Side-chain swaps in a minibinder against single-stranded DNA-binding protein

The target was single-stranded DNA-binding protein from Streptomyces.

Target sequence: MVGETVVTVVGNLTDDPEIRTTPSGDAVTHFTVASTPRTFDRQSNEWRDADTLFLRCSAWRQTAEHVARSLARGTRVIVQGRLHQRTYENKEGEKRTVIELEALEVGPSLRYADAAVGRISHSGAPGGTLFDTASSTPDETRGDLDGEKSAPRSPTHPF

Starting binder: SDELLVKRVIRKYRKNPDEFINYIWQIGHEYKEDIEALEKILEAMKKEKMWKQYVKDFKEDLEKAKRWLEAKKQ

Backbone model:
Amino acid sequence: MVGETVVTVVGNLTDDPEIRTTPSGDAVTHFTVASTPRTFDRQSNEWRDADTLFLRCSAWRQTAEHVARSLARGTRVIVQGRLHQRTYENKEGEKRTVIELEALEVGPSLRYADAAVGRISHSGAPGGTLFDTASSTPDETRGDLDGEKSAPRSPTHPF
Amino acid sequence: SDELLVKRVIRKYRKNPDEFINYIWQIGHEYKEDIEALEKILEAMKKEKMWKQYVKDFKEDLEKAKRWLEAKKQ
């Protein structure tokens, strides 16, 4: 491919990642990152939140499995990937265009949380405890950037 | 006509499994508050005999969408 666009996005997961398997046996995981940049407002001499970017992401194969095991709703992540424009036809026959990020690299952000790296082994000892601090500690002052995380009473968004 | 259109779209993706999983995810986002639309899509997937795991996954997502929408109203 020539002319692909690679970007890096930092933000928080809006929902738990959803892993699925294709008929060929490939894993794919979908997740959405909410990224809210800050801008300097010279009139107030203060930093302000800009509009939030919600970027739909996919990860494939081994990366998909690691994302699904390691990250959860609210986790702050760094995602580097290829931007894709997808066009699909909806139920009414209308063409829709969406921008999606196909992840090349995904990792937890350590700006506000600790993380421990676990090795995935065949014996099934994943580092389930490795992300308890990162996922269970809402140390980010804006971990609820989209407002959906004010309470865990809302069910996880199904898509 | 609407039923025929949904069948045509689903049949297109039947031969492209990687594209179908992305399509279903996009459609779920678009109709997340329209349970009737999601049910029509599920029924078309069944009629077109899509791979059983896809039908199962979409059915589970539809049930989550119902619960999500009910919780949002409260």

All structures and binding outcomes described here were predicted by computer, not measured.

The first step, W25H+I27T+Y54K, was predicted to impair binding severely. In the starting binder, Trp25 lay against target His30, Arg56 and Phe159, Ile27 against target Tyr88 and Asn90, and Tyr54 against target Pro23. The variant could not be placed reliably on the target. Smaller or more polar side chains probably gave up useful packing, though no single swap could be blamed.

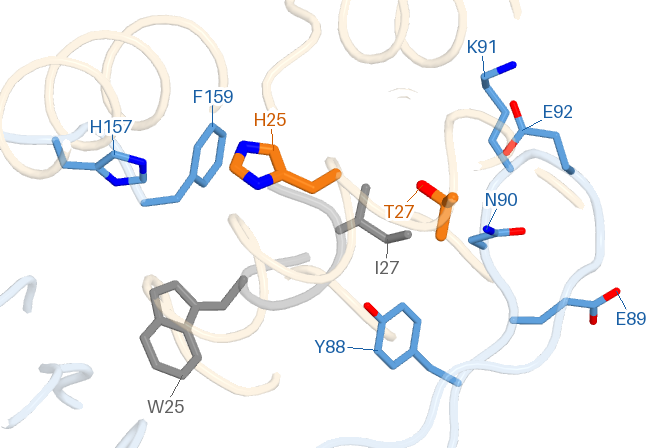
W25H+I27T overlaid on the earlier pose near target Tyr88, Asn90 and Phe159, with old side chains gray, new ones orange and target residues blue. Here and below, any dashes link polar atoms that lie close in one sampled model; some don't hold up in repeat predictions, and the text doesn't count them.

With R8I, predicted binding was much weaker than for the starting design. Arg8, in the binder's first helix, had formed a salt bridge with target Glu89. Isoleucine carries no charge, and the lack of a dependable bound structure suggested that this design relied on the pairing.

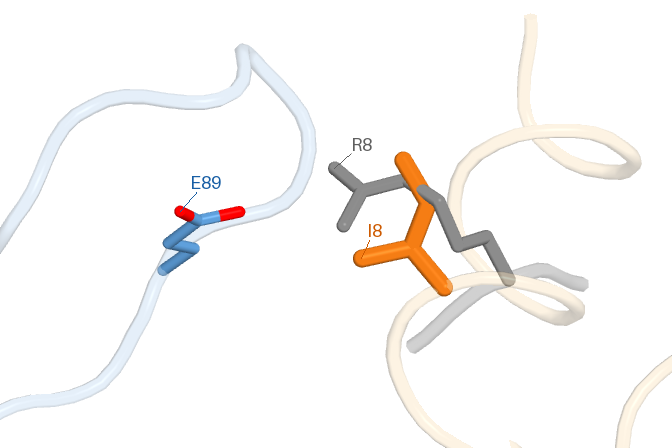
R8I beside target Glu89.

D18N was predicted to weaken binding. Asp18, in the binder's second helix, sat near the likewise negative target Asp26, so a neutral amide might have eased repulsion. Instead the binder's placement became uncertain, which that contact did not explain.

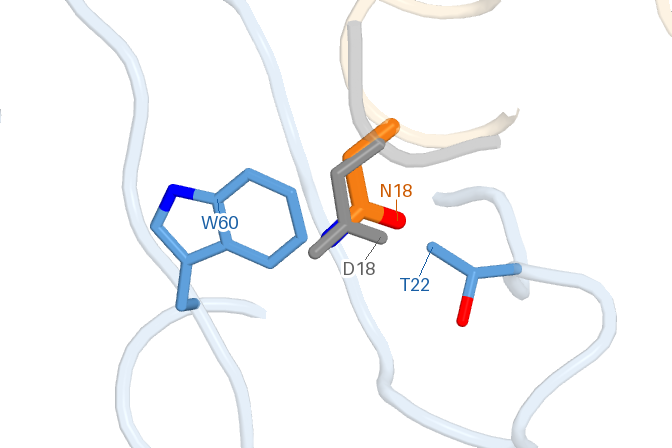
D18N with target Thr22 and Trp60.

G28A+Y31D+W51Q made predicted binding much weaker, leaving no trustworthy model of the complex. Binder Tyr31 had rested on target Asn90 and Lys91 and hydrogen-bonded to Glu92 and the Lys91 backbone. Binder Trp51 had covered target Thr22 and Pro23, while Gly28 only grazed target Phe159. Losing the aromatic side chains was a plausible cause, but the swaps were not separated.

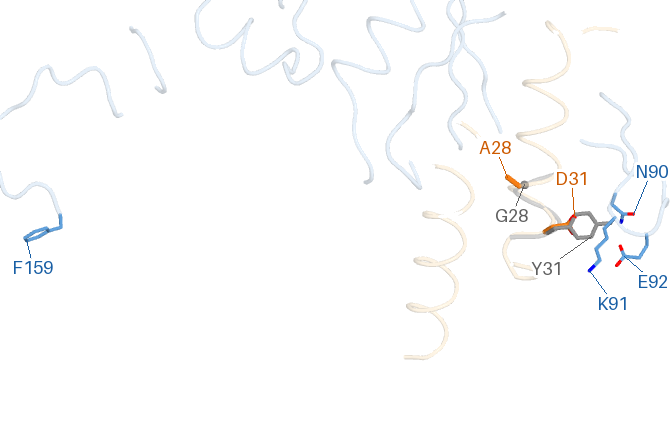
G28A+Y31D near target Asn90, Lys91, Glu92 and Phe159.

Predicted binding was weaker with Q53N. Gln53, in the binder's fourth helix, had no lasting contact with the target, so the contacts offered no reason why shortening it left the complex poorly defined. The starting design remained the running best.

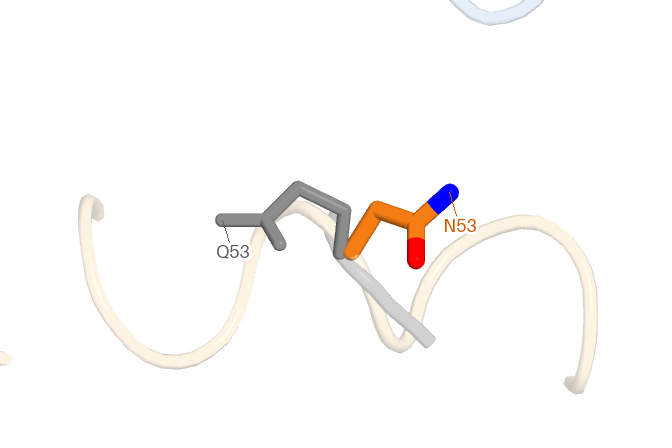
Q53N, with no target residue near enough to draw.

W51H was predicted to improve binding greatly, and it became the running best. In this binder loop, tryptophan had touched target Thr22 and Pro23, whereas histidine kept only Pro23. Elsewhere, binder Ser1 and Arg8 gained hydrogen bonds to the target backbone at Lys91 and Asn90 respectively, and binder Ile21 met target Thr21. Binder Asp18 no longer sat near target Asp26, although binder Glu19 and Asn22 lost contact with target Arg86. The smaller ring may have let the whole binder settle differently.

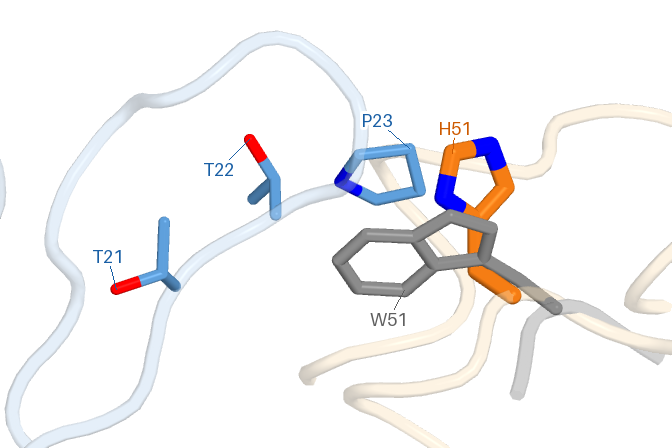
W51H beside target Thr21, Thr22 and Pro23.

Added to that design, D34R gave weaker predicted binding. Asp34, in a binder loop, had made a salt bridge with target Lys91. Arginine still touched the lysine but put two positive charges together, which probably outweighed gains elsewhere, such as a salt bridge from binder Glu30 to target Arg96.

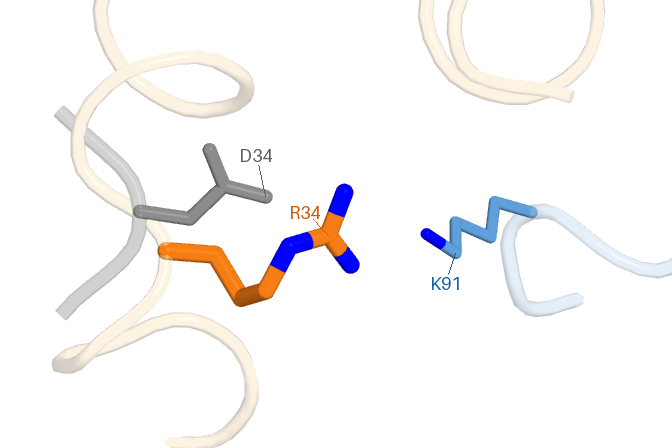
D34R beside target Lys91.

D18Y was predicted to impair binding sharply. In the running best, binder Asp18 nestled against target Thr22 and hydrogen-bonded to both the side chain and backbone of Ser24. No reliable pose emerged with tyrosine, whose bulky ring presumably could not reproduce those close polar contacts.

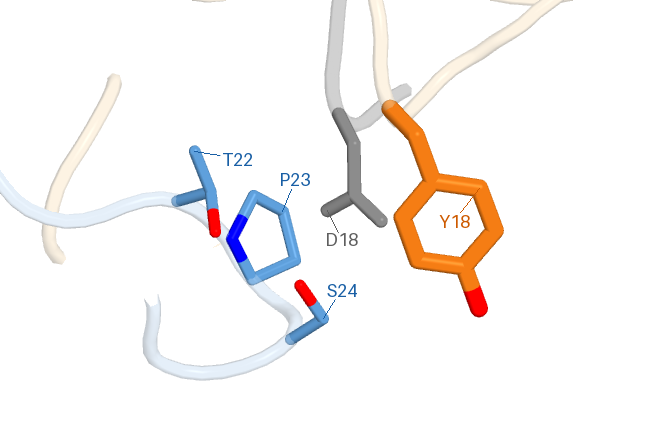
D18Y overlaid on the earlier pose near target Thr22, Pro23 and Ser24.

Q53D left predicted binding about the same and was not kept. Either side chain only brushed target Thr21, so the added charge seemed to have little to act on.

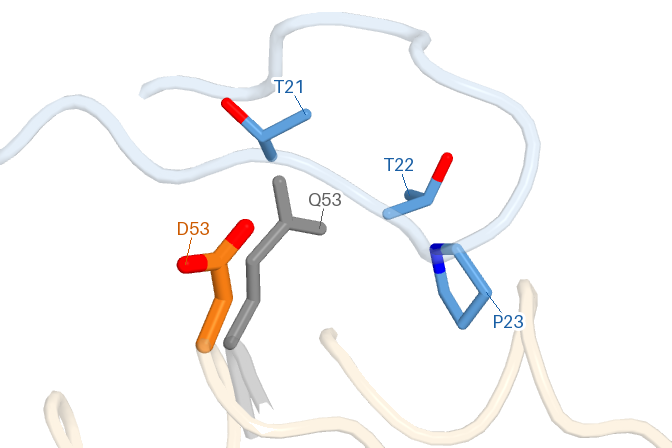
Q53D near target Thr21, Thr22 and Pro23.

Q26N made little difference to predicted binding, and the running best stood. Gln26, in the binder's second helix, had touched and hydrogen-bonded to target Glu100. The shorter asparagine lost the packing but hydrogen-bonded to both target Glu100 and Arg56, apparently an even trade.

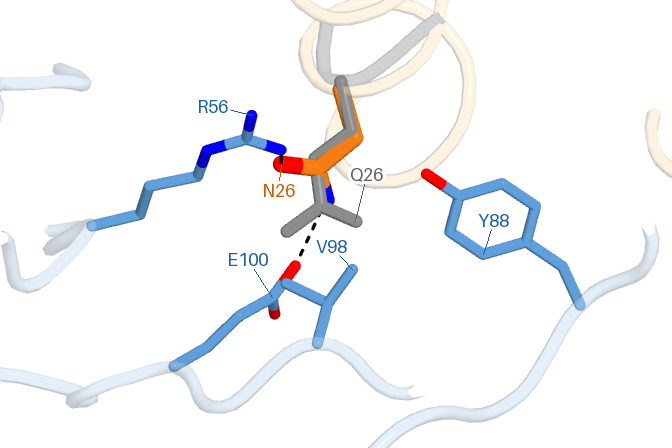
Q26N among target Arg56, Tyr88, Val98 and Glu100.

After L5F+D18E+D57K, predicted binding was far weaker, with no settled placement. Binder Leu5 had leaned on target Lys91, Asp18 had held target Ser24, and Asp57 had formed a salt bridge with target Arg20. Lysine could have repelled that arginine, and glutamate could have been too long for the serine, but their separate effects were unknown.

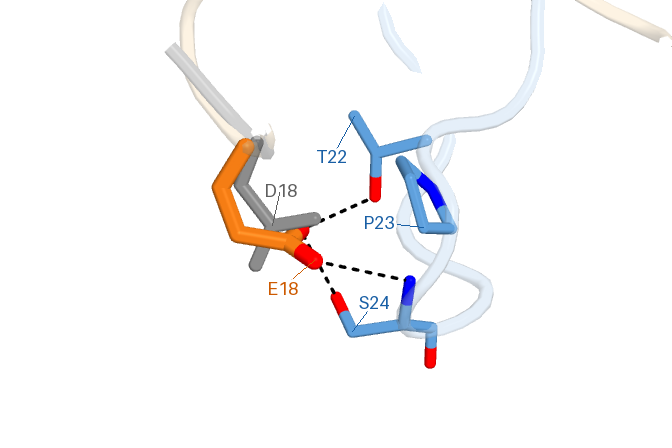
D18E near target Thr22, Pro23 and Ser24.

S1W+W25I+I27E was predicted to impair binding heavily, and its bound structure was uncertain. Binder Trp25 had lain against target His30 and Arg56 and hydrogen-bonded to target Glu18. Isoleucine offers neither a broad ring nor a side-chain donor, making it a likely contributor. Binder Ser1 had bonded through its backbone and Ile27 had no steady target contact, yet either swap could also have mattered.

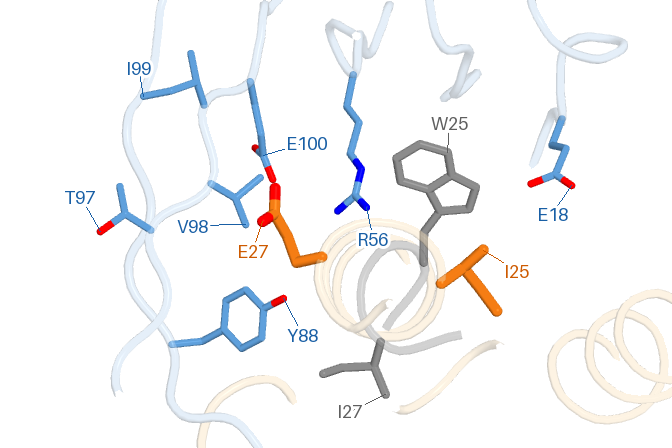
W25I+I27E overlaid on the earlier pose near target Glu18, Arg56, Tyr88 and Val98.

L5M+Q26Y+D57Y strengthened predicted binding, and all three swaps joined W51H in the running best. Binder Met5 touched target Lys91 as leucine had. Binder Tyr26 exchanged contact with target Glu100 for packing against Arg56, Tyr88 and Val98, a surface suited to an aromatic ring. Binder Tyr57 stayed against target Arg20 and added a hydrogen bond to the Thr21 backbone, while binder Glu60 picked up a salt bridge to Arg20 in place of the lost one. The credit belonged to the combination.

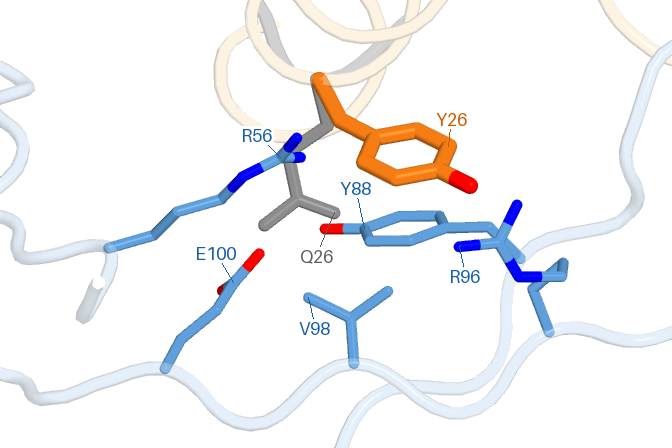
Q26Y among target Arg56, Tyr88, Val98 and Glu100.

D18S+E30W+Q53H produced much weaker predicted binding and no dependable complex. Binder Asp18 had hydrogen-bonded to target Ser24, Glu30 had paired with target Arg56, and Gln53 had by now reached the target backbone at Thr21 and Thr22. Disturbing any of these polar contacts could have contributed.

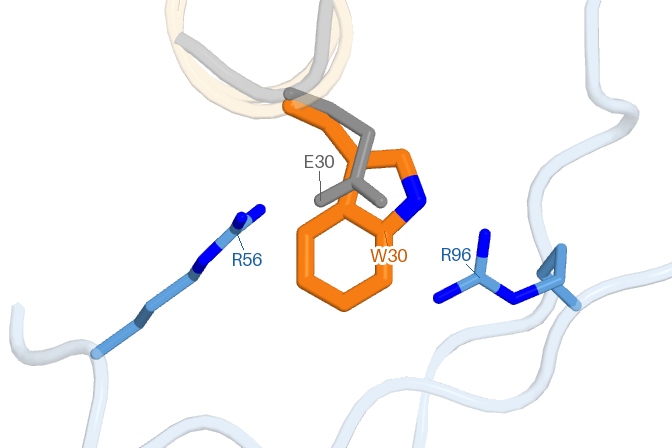
E30W overlaid on the earlier pose near target Arg56 and Arg96.

Y57F was predicted to impair binding. The binder's phenylalanine still rested on target Arg20 but, lacking a hydroxyl, lost the hydrogen bond to the Thr21 backbone. No other contact changed, which suggested that this bond was part of tyrosine's value.

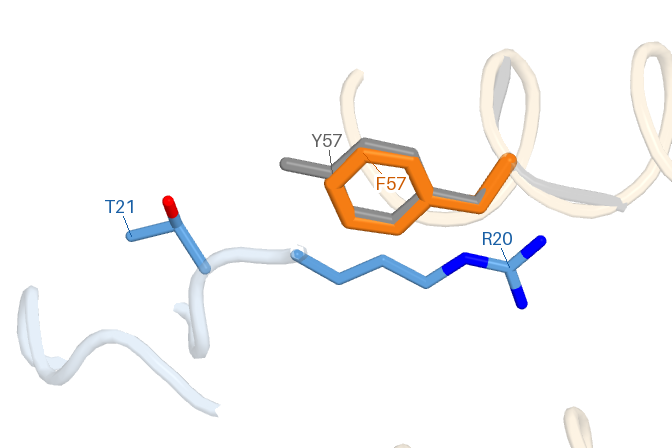
Y57F beside target Arg20 and Thr21.

R8I, made this time on the current running best, was predicted to improve binding and was kept. Binder Ile8 stayed against target Glu89 without the salt bridge, while binder Leu4 and Met5 gained packing with target Glu92 and Asn90 respectively. The same swap had been very damaging to predicted binding at the start. In the new design, binder Arg11 paired with Glu89, which may have freed position 8 to help the first helix pack.

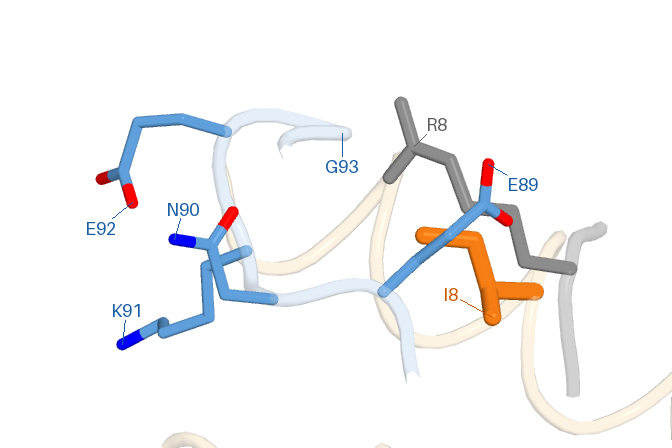
R8I near target Glu89, Asn90, Lys91 and Glu92.

With N22S, predicted binding was essentially unchanged, and the swap was not carried forward. At this position in the binder's second helix, asparagine and serine both hydrogen-bonded to target His30, so either small polar group appeared sufficient.

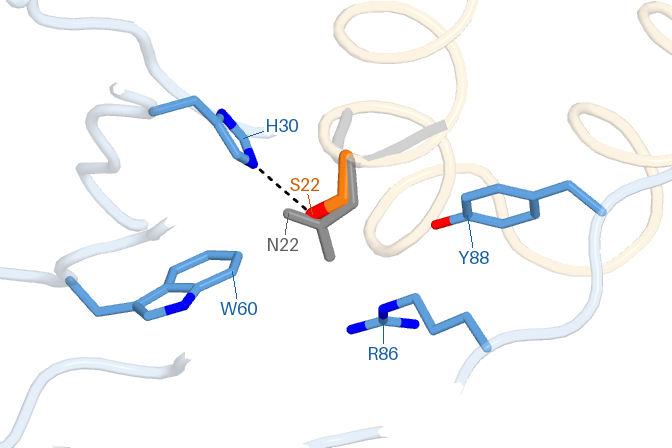
N22S near target His30, Trp60, Arg86 and Tyr88.

The best design overall carried L5M+R8I+Q26Y+W51H+D57Y. Its interface was modelled with confidence, and its predicted binding was much stronger than that of the starting design.

Final binder: SDELMVKIVIRKYRKNPDEFINYIWYIGHEYKEDIEALEKILEAMKKEKMHKQYVKYFKEDLEKAKRWLEAKKQ

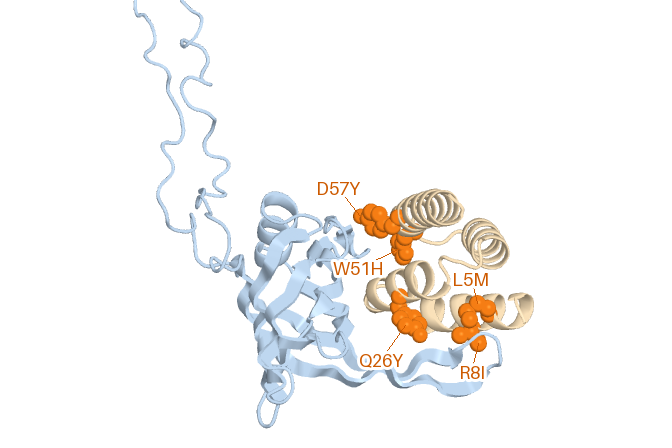
The whole final complex, with the target pale blue, the binder pale orange and side chains that differ from the start as orange spheres.

Taken together, the predictions favored a binder whose second helix laid aromatic rings on the target's strands: Trp25 against target His30, Phe31 and Arg56, and Tyr26 against target Arg56, Tyr88 and Val98, although neither ring was tested alone. Along the target stretch from Arg20 to Ser24, they favored histidine over tryptophan at binder position 51, tyrosine with its hydroxyl at 57, and aspartate at 18. Acidic binder side chains suited the target's positive charges, with Glu30 facing Arg56 and Arg96, Asp34 facing Lys91, and Glu60 and Asp61 facing Arg20. Binder position 22 accepted either asparagine or serine.

Nonpolar side chains at binder positions 5 and 8 suited target Glu89 to Lys91, but isoleucine at 8 was favored only after the other swaps were in place. The predictions argued against replacing binder Asp18, putting a positive charge at 34, removing the hydroxyl at 57, or stripping several aromatic contacts at once.